Scientist: A tyrosine on one of the target's helices hydrogen-bonds to a threonine of our nanobody. The target is a bacterial aldehyde ferredoxin oxidoreductase C-terminal domain-containing protein: MKHELWTEGEKSQTFCLSGPRGDSARGLLGPGAKLAWTCEASSYFEAMTKYYEYMGWGEYKSGFPEQDKKTYKELGWE

The starting nanobody, numbered sequentially, is: DVQLVESGGGLVQPGGSLRLSCVASGFPVGGYWMGWVRQAPGKGLEWVSEIDSGGTPDYADSVKGRFAISRDNAKNTLYLQMNRLKPEDTAVYYCARGEKYRNTLLYAGQGTQVTVSS

Co-folded model of the target and the binder:
Amino acid sequence: MKHELWTEGEKSQTFCLSGPRGDSARGLLGPGAKLAWTCEASSYFEAMTKYYEYMGWGEYKSGFPEQDKKTYKELGWE
Amino acid sequence: DVQLVESGGGLVQPGGSLRLSCVASGFPVGGYWMGWVRQAPGKGLEWVSEIDSGGTPDYADSVKGRFAISRDNAKNTLYLQMNRLKPEDTAVYYCARGEKYRNTLLYAGQGTQVTVSS
């Protein structure tokens, strides 16, 4: 599934799904928000891993890896 | 699907108190970093509080000592107790899944209005 990184100013980020499941977070963006990056991922864990790598934050460590590694297909989202 | 539903906002006098609730569905709140973001009129979003997966709270300096975050994992509900409210606390408050430290929002509710006015 496609994910979007929106930025507003230097330090504010919104990282959400492109489809309706991202609407709640995307709906809080102000008029100055910019689409900075997109990625494809099959799970929340993969998406966050790519996001951390893109930001230069190192390895994403999940507190709930078994749930986060369930694919979007396994969740019935695609 | 992930859903967050806030309640408990309202109009309150300066020095008053409110308790916000957020009922989550589609995931266990105890498994994720959860928090509250607020948006004052004409302002950007501000993370005011979070609680990590281990139950450790953190606060913005502007609310530290006045606000208390908690959760009830059995009810899948997040709370924000707001005490000694000030006019500058007036905002829409959103329950959020995300990371306050990294200023990253992932999911939010529809928000609940808090108005602090004489």

Colleague: Those are target Tyr51 and binder Thr104. All structures and binding outcomes here are computed, and none comes from an assay. Each variant alters the best binder so far, the template.

Scientist: Does Asp58→Asn with Leu105→Ile bind better or worse than the start?

Colleague: Better, as predicted, so it becomes the template. Like leucine, Ile105 pairs its backbone with target strand residues Gln13 and Phe15 and rests against Ala25. Position 58 has no stable contact either way. New hydrogen bonds join binder Asp1, Gly26 and Arg97 to target Trp77, Gln67 and Tyr44, respectively, but neither substitution can take sole credit.

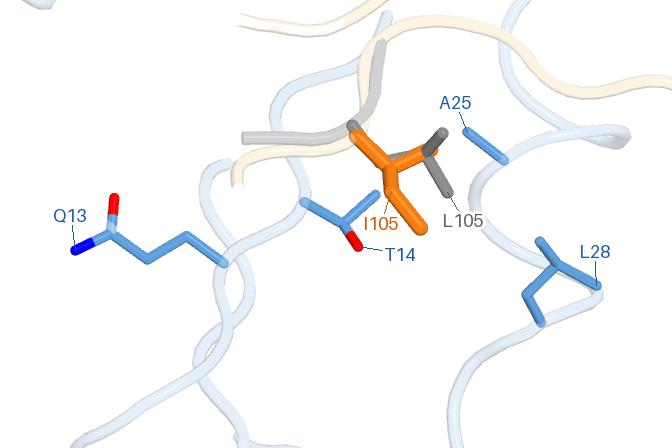
Leu105→Ile, old side chain gray and new orange, with target Gln13, Thr14, Ala25 and Leu28 in blue. The close-ups each come from a single predicted structure, whose polar contacts are dashed; only those that persist from model to model count as bonds in the text.

Scientist: Does Thr104→Phe with Tyr107→Val strengthen, weaken or preserve binding?

Colleague: It weakens it greatly, by this estimate, leaving no reliable pose. In the template, Thr104 lies against target Gln13 and bonds to Tyr51, while Tyr107 grazes target Arg21, Ser24 and Ala25. Phenylalanine adds bulk and lacks a hydroxyl, though either substitution could be responsible.

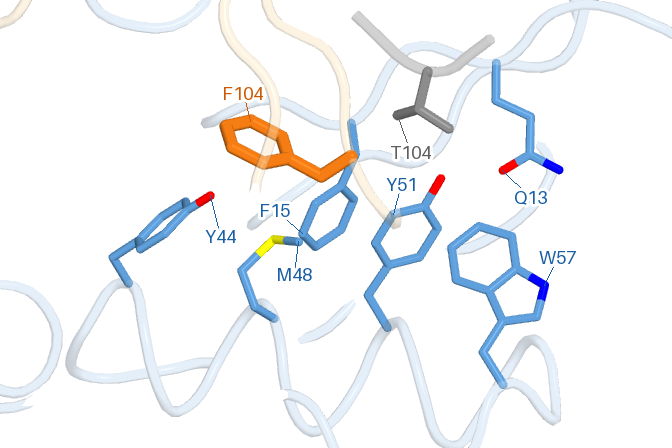
Thr104→Phe overlaid on the template's pose, near target Gln13, Phe15 and Tyr51.

Scientist: Should Pro28→Leu with Tyr107→Pro bind worse than the template?

Colleague: Yes, far worse in the prediction, with no dependable placement. Pro28 normally meets target Phe64. Proline at 107 may distort the binder's backbone, but its effect isn't isolated.

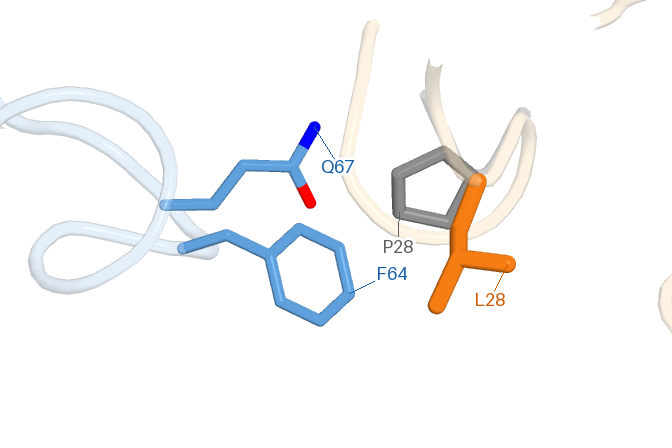
Pro28→Leu overlaid on the template's pose, beside target Phe64 and Gln67.

Scientist: Which way does affinity move with Glu99→Trp and Thr104→Asn?

Colleague: Sharply downward, as modelled, and the pose is uncertain. Glu99 sits against target Met48 and hydrogen-bonds to Tyr52, so this variant alters the partners of both Tyr51 and Tyr52. Disturbing either could be costly.

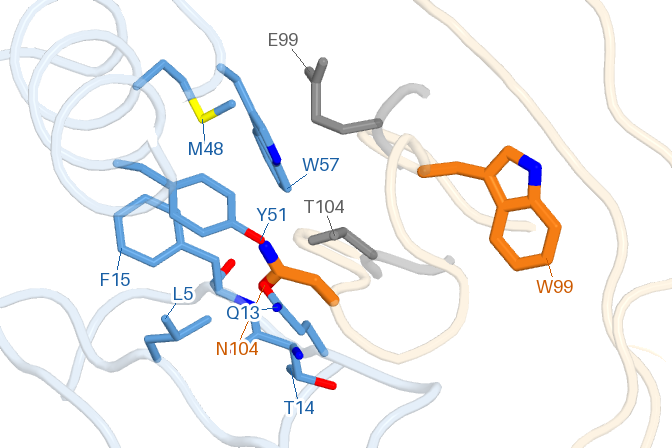
Thr104→Asn and Glu99→Trp overlaid on the template's pose, near target Gln13, Met48 and Tyr51.

Scientist: Gain, loss or no change from Tyr101→Phe with Ile105→Thr?

Colleague: A predicted loss. Phe101 keeps target Trp57 but gives up Tyr52. Thr105 keeps the strand pairing but loses target Ala25, perhaps because it is smaller and more polar. Among other shifts, binder Asp1 and Gly26 lose their hydrogen bonds while Tyr32 gains one.

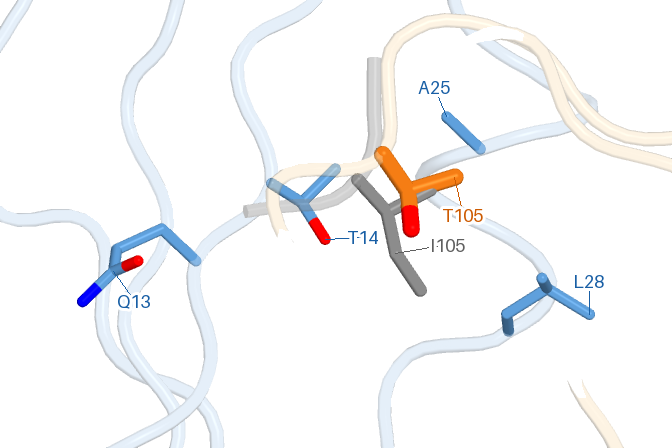
Ile105→Thr with target Gln13, Thr14, Ala25 and Leu28.

Scientist: Is Tyr101→Pro alone better or worse?

Colleague: Worse; predicted binding drops. Tyrosine leans on target Tyr52 and Trp57, whereas proline holds neither, probably for lack of reach. Binder Gly26 also loses its bond to target Gln67.

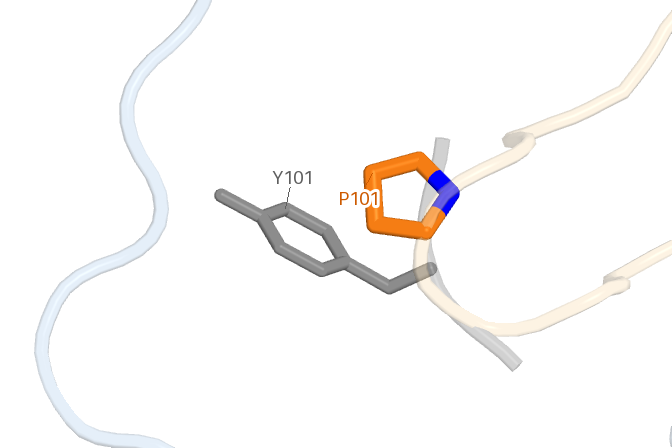
Tyr101→Pro, with the old binder overlaid on the new pose.

Scientist: What is your estimate for Pro28→Phe with Arg102→Gly?

Colleague: It strengthens predicted binding, and both substitutions enter the template. Phe28 retains the contact with target Phe64, now between aromatic residues. Arg102 only brushes the target, whereas Gly102 forms a backbone hydrogen bond with the target's Gln13 backbone, perhaps through added flexibility. Binder Gly26 loses its bond, and each substitution's share is unknown.

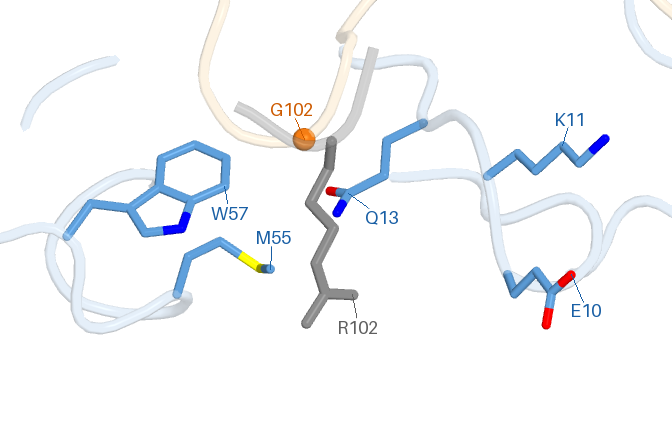
Arg102→Gly with target Lys11, Gln13 and Trp57.

Scientist: Should Gly54→Asp with Tyr101→Arg bind worse?

Colleague: No, it is expected to bind better, and both carry forward. Arg101 keeps the packing against target Tyr52 and Trp57 and adds a hydrogen bond to Trp57's backbone. A long side chain with a flat, donating tip plausibly suits those rings. Position 54 stays without a lasting contact, though it may contribute.

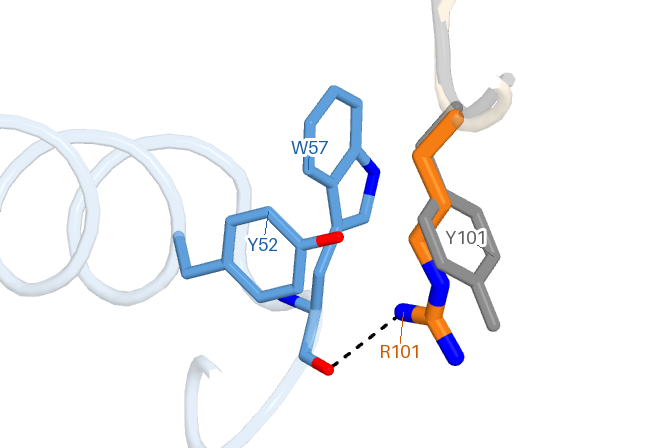
Tyr101→Arg with target Tyr52 and Trp57.

Scientist: Where does affinity go with Asp52→Asn and Thr104→Phe?

Colleague: Steeply downward in the prediction, without a trustworthy pose. Binder Asp52 has no regular target partner, while Thr104 fits against target Gln13, Thr14 and Tyr51. Crowding at 104 seems the likelier cause.

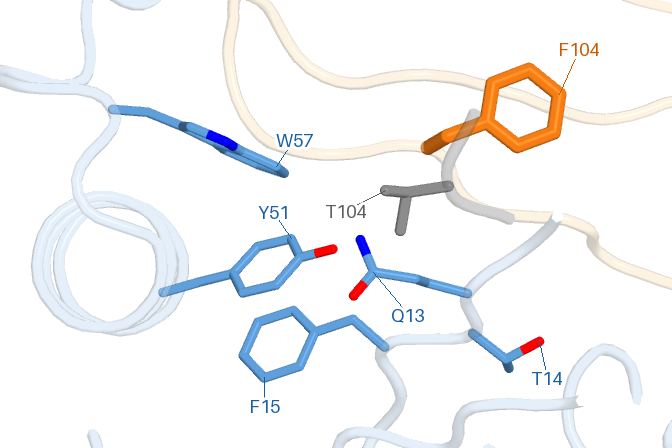
Thr104→Phe overlaid on the template's pose, among target Gln13, Thr14 and Tyr51.

Scientist: Gain, loss or no change from Arg101→Pro with Thr104→Phe?

Colleague: A large computed loss, with the placement unresolved. Neither new side chain can supply the template's hydrogen bonds to target Trp57 and Tyr51.

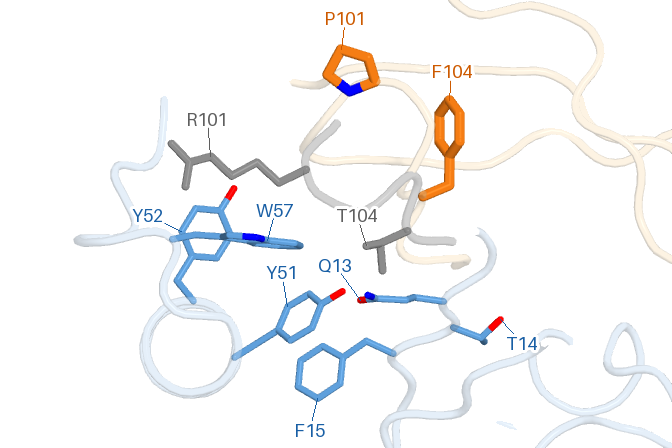
Thr104→Phe and Arg101→Pro with target Tyr51, Tyr52 and Trp57.

Scientist: I'm considering Phe28→Tyr with Glu99→Met. Better or worse?

Colleague: Much worse, by prediction, and no convincing pose emerges. Tyrosine adds a hydroxyl to the ring that meets target Phe64. Methionine resembles glutamate in length but lacks its carboxylate for bonding to target Tyr52. That bond may matter, though the pair can't establish it.

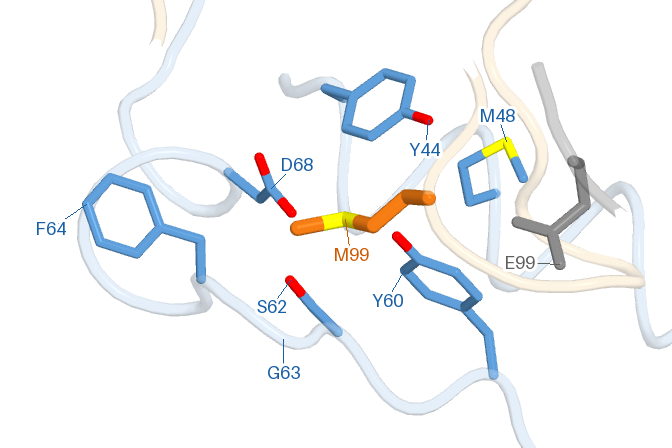
Glu99→Met overlaid on the template's pose, near target Tyr44, Met48 and Phe64.

Scientist: Does Arg101→Pro by itself strengthen, weaken or preserve binding?

Colleague: It weakens it severely, by this estimate, again without a reliable pose. Proline presumably forfeits arginine's hold on target Tyr52 and Trp57, and may also constrain the binder's loop.

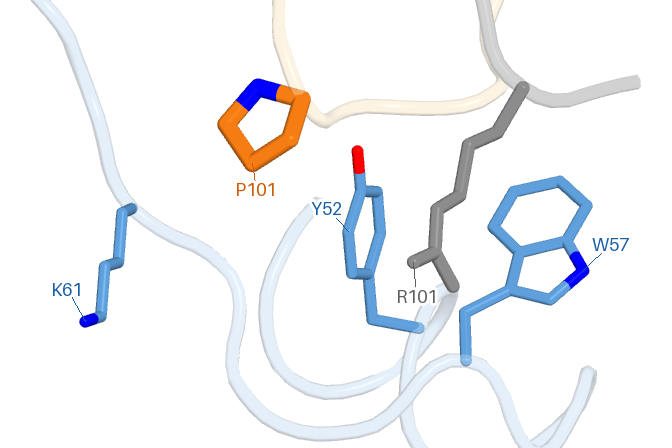
Arg101→Pro overlaid on the template's pose, near target Tyr52, Trp57 and Lys61.

Scientist: Should Gly30→Ser with Arg101→Gly bind worse?

Colleague: Yes, far worse as modelled. Ser30 gains only a glancing touch on target Phe64, while Gly101 loses target Tyr52 and Trp57. Since flexible glycine and rigid proline both accompany losses, the missing long side chain is the likely common cause.

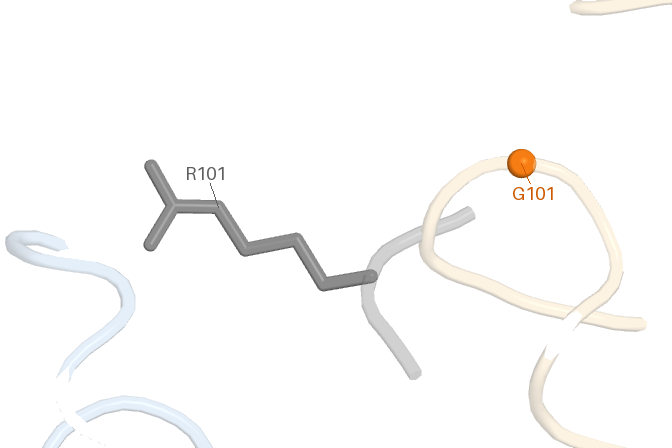
Arg101→Gly, with the old binder overlaid on the new pose.

Scientist: Which direction does affinity take with Asn103→Trp?

Colleague: Upward, as computed, making this the template. Both side chains merely skim target Lys11 and Gln13, so the contacts don't explain the gain.

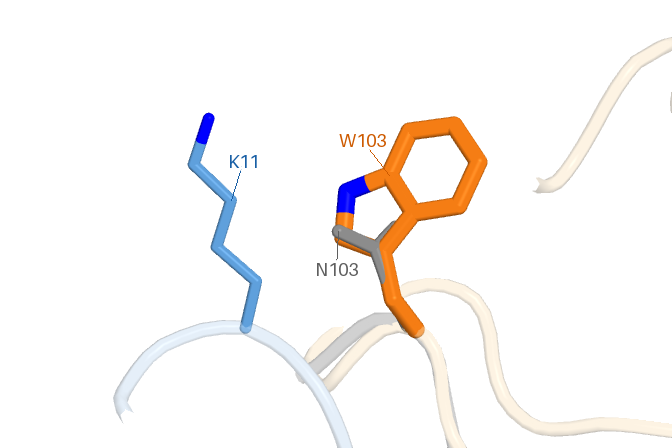
Asn103→Trp with target Lys11.

Scientist: Gain, loss or no change from Thr104→Phe with Tyr107→Leu?

Colleague: A large predicted loss, with no settled placement. Tyr107 touches the target only lightly, but Thr104 nestles among target Gln13, Thr14, Phe15 and Tyr51. Every variant carrying Phe104 fares badly, suggesting too little room, although it never appears alone.

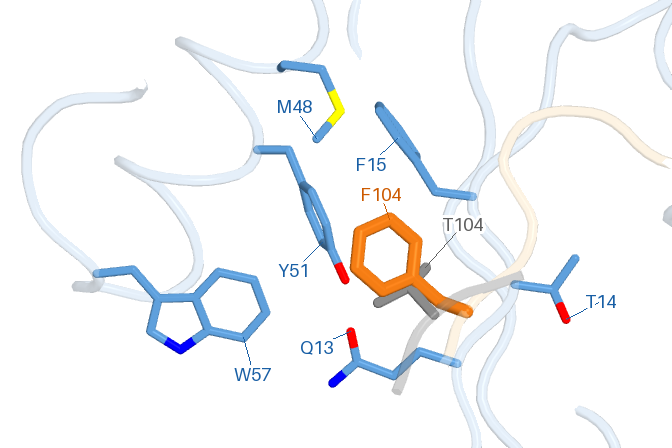
Thr104→Phe with target Gln13, Thr14, Phe15 and Tyr51.

Scientist: Does Thr104→Ser bind better or worse?

Colleague: Neither; predicted binding is about the same, and the template keeps threonine. Serine loses packing against target Thr14 and Phe15, but retains the hydrogen bond to Tyr51 and adds one to Gln13. A small side chain with a hydroxyl appears sufficient.

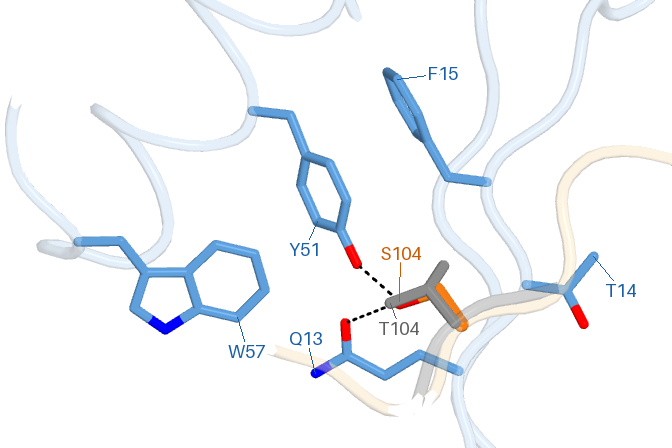
Thr104→Ser with target Gln13, Thr14, Phe15 and Tyr51.

Scientist: Which design ranks highest overall?

Colleague: The one carrying Pro28→Phe, Gly54→Asp, Asp58→Asn, Tyr101→Arg, Arg102→Gly, Asn103→Trp and Leu105→Ile. Its modelled interface is confident, and it is predicted to bind far better than the start: DVQLVESGGGLVQPGGSLRLSCVASGFFVGGYWMGWVRQAPGKGLEWVSEIDSDGTPNYADSVKGRFAISRDNAKNTLYLQMNRLKPEDTAVYYCARGEKRGWTILYAGQGTQVTVSS

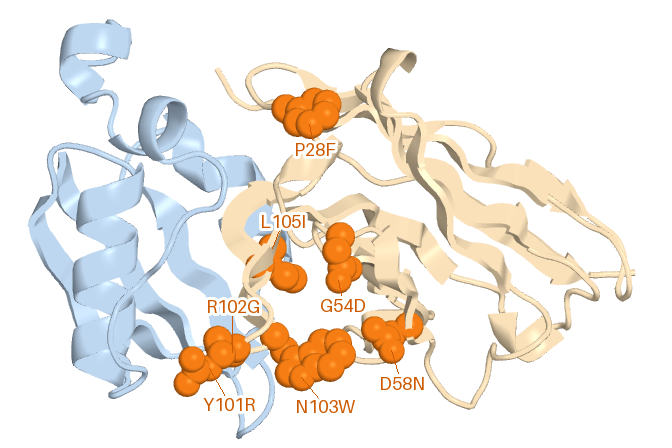
The final complex, target pale blue and binder pale orange, with side chains that differ from the start as orange spheres.

Scientist: So what does this target want from a binder?

Colleague: The predictions favor a loop that pairs with the target's strand at Gln13 and Phe15, here through the backbone of binder Ile105, whose hydrophobic side chain covers target Ala25. They favor threonine or serine at binder 104 for target Tyr51, glutamate at 99 for target Met48 and Tyr52, and a long side chain at 101, arginine in the best design, for target Tyr52 and Trp57. Binder Gly102 accompanies a gain, and Trp103 helps for unclear reasons.

Around that core, binder Phe28 and Tyr32 offer rings to target Phe64, and Tyr32 also bonds to target Gln67 and Asp68. Binder Leu106 meets target Phe15 and Tyr44, binder Leu45 and Tyr94 cover target Leu28, and binder Asp1 forms a salt bridge with target Arg21, though of these only position 28 is varied.

The predictions argue against proline at binder 101. Less certainly, because the substitutions come in pairs, they also disfavor glycine there, phenylalanine or asparagine at 104, threonine at 105, and replacing Glu99 or Tyr107.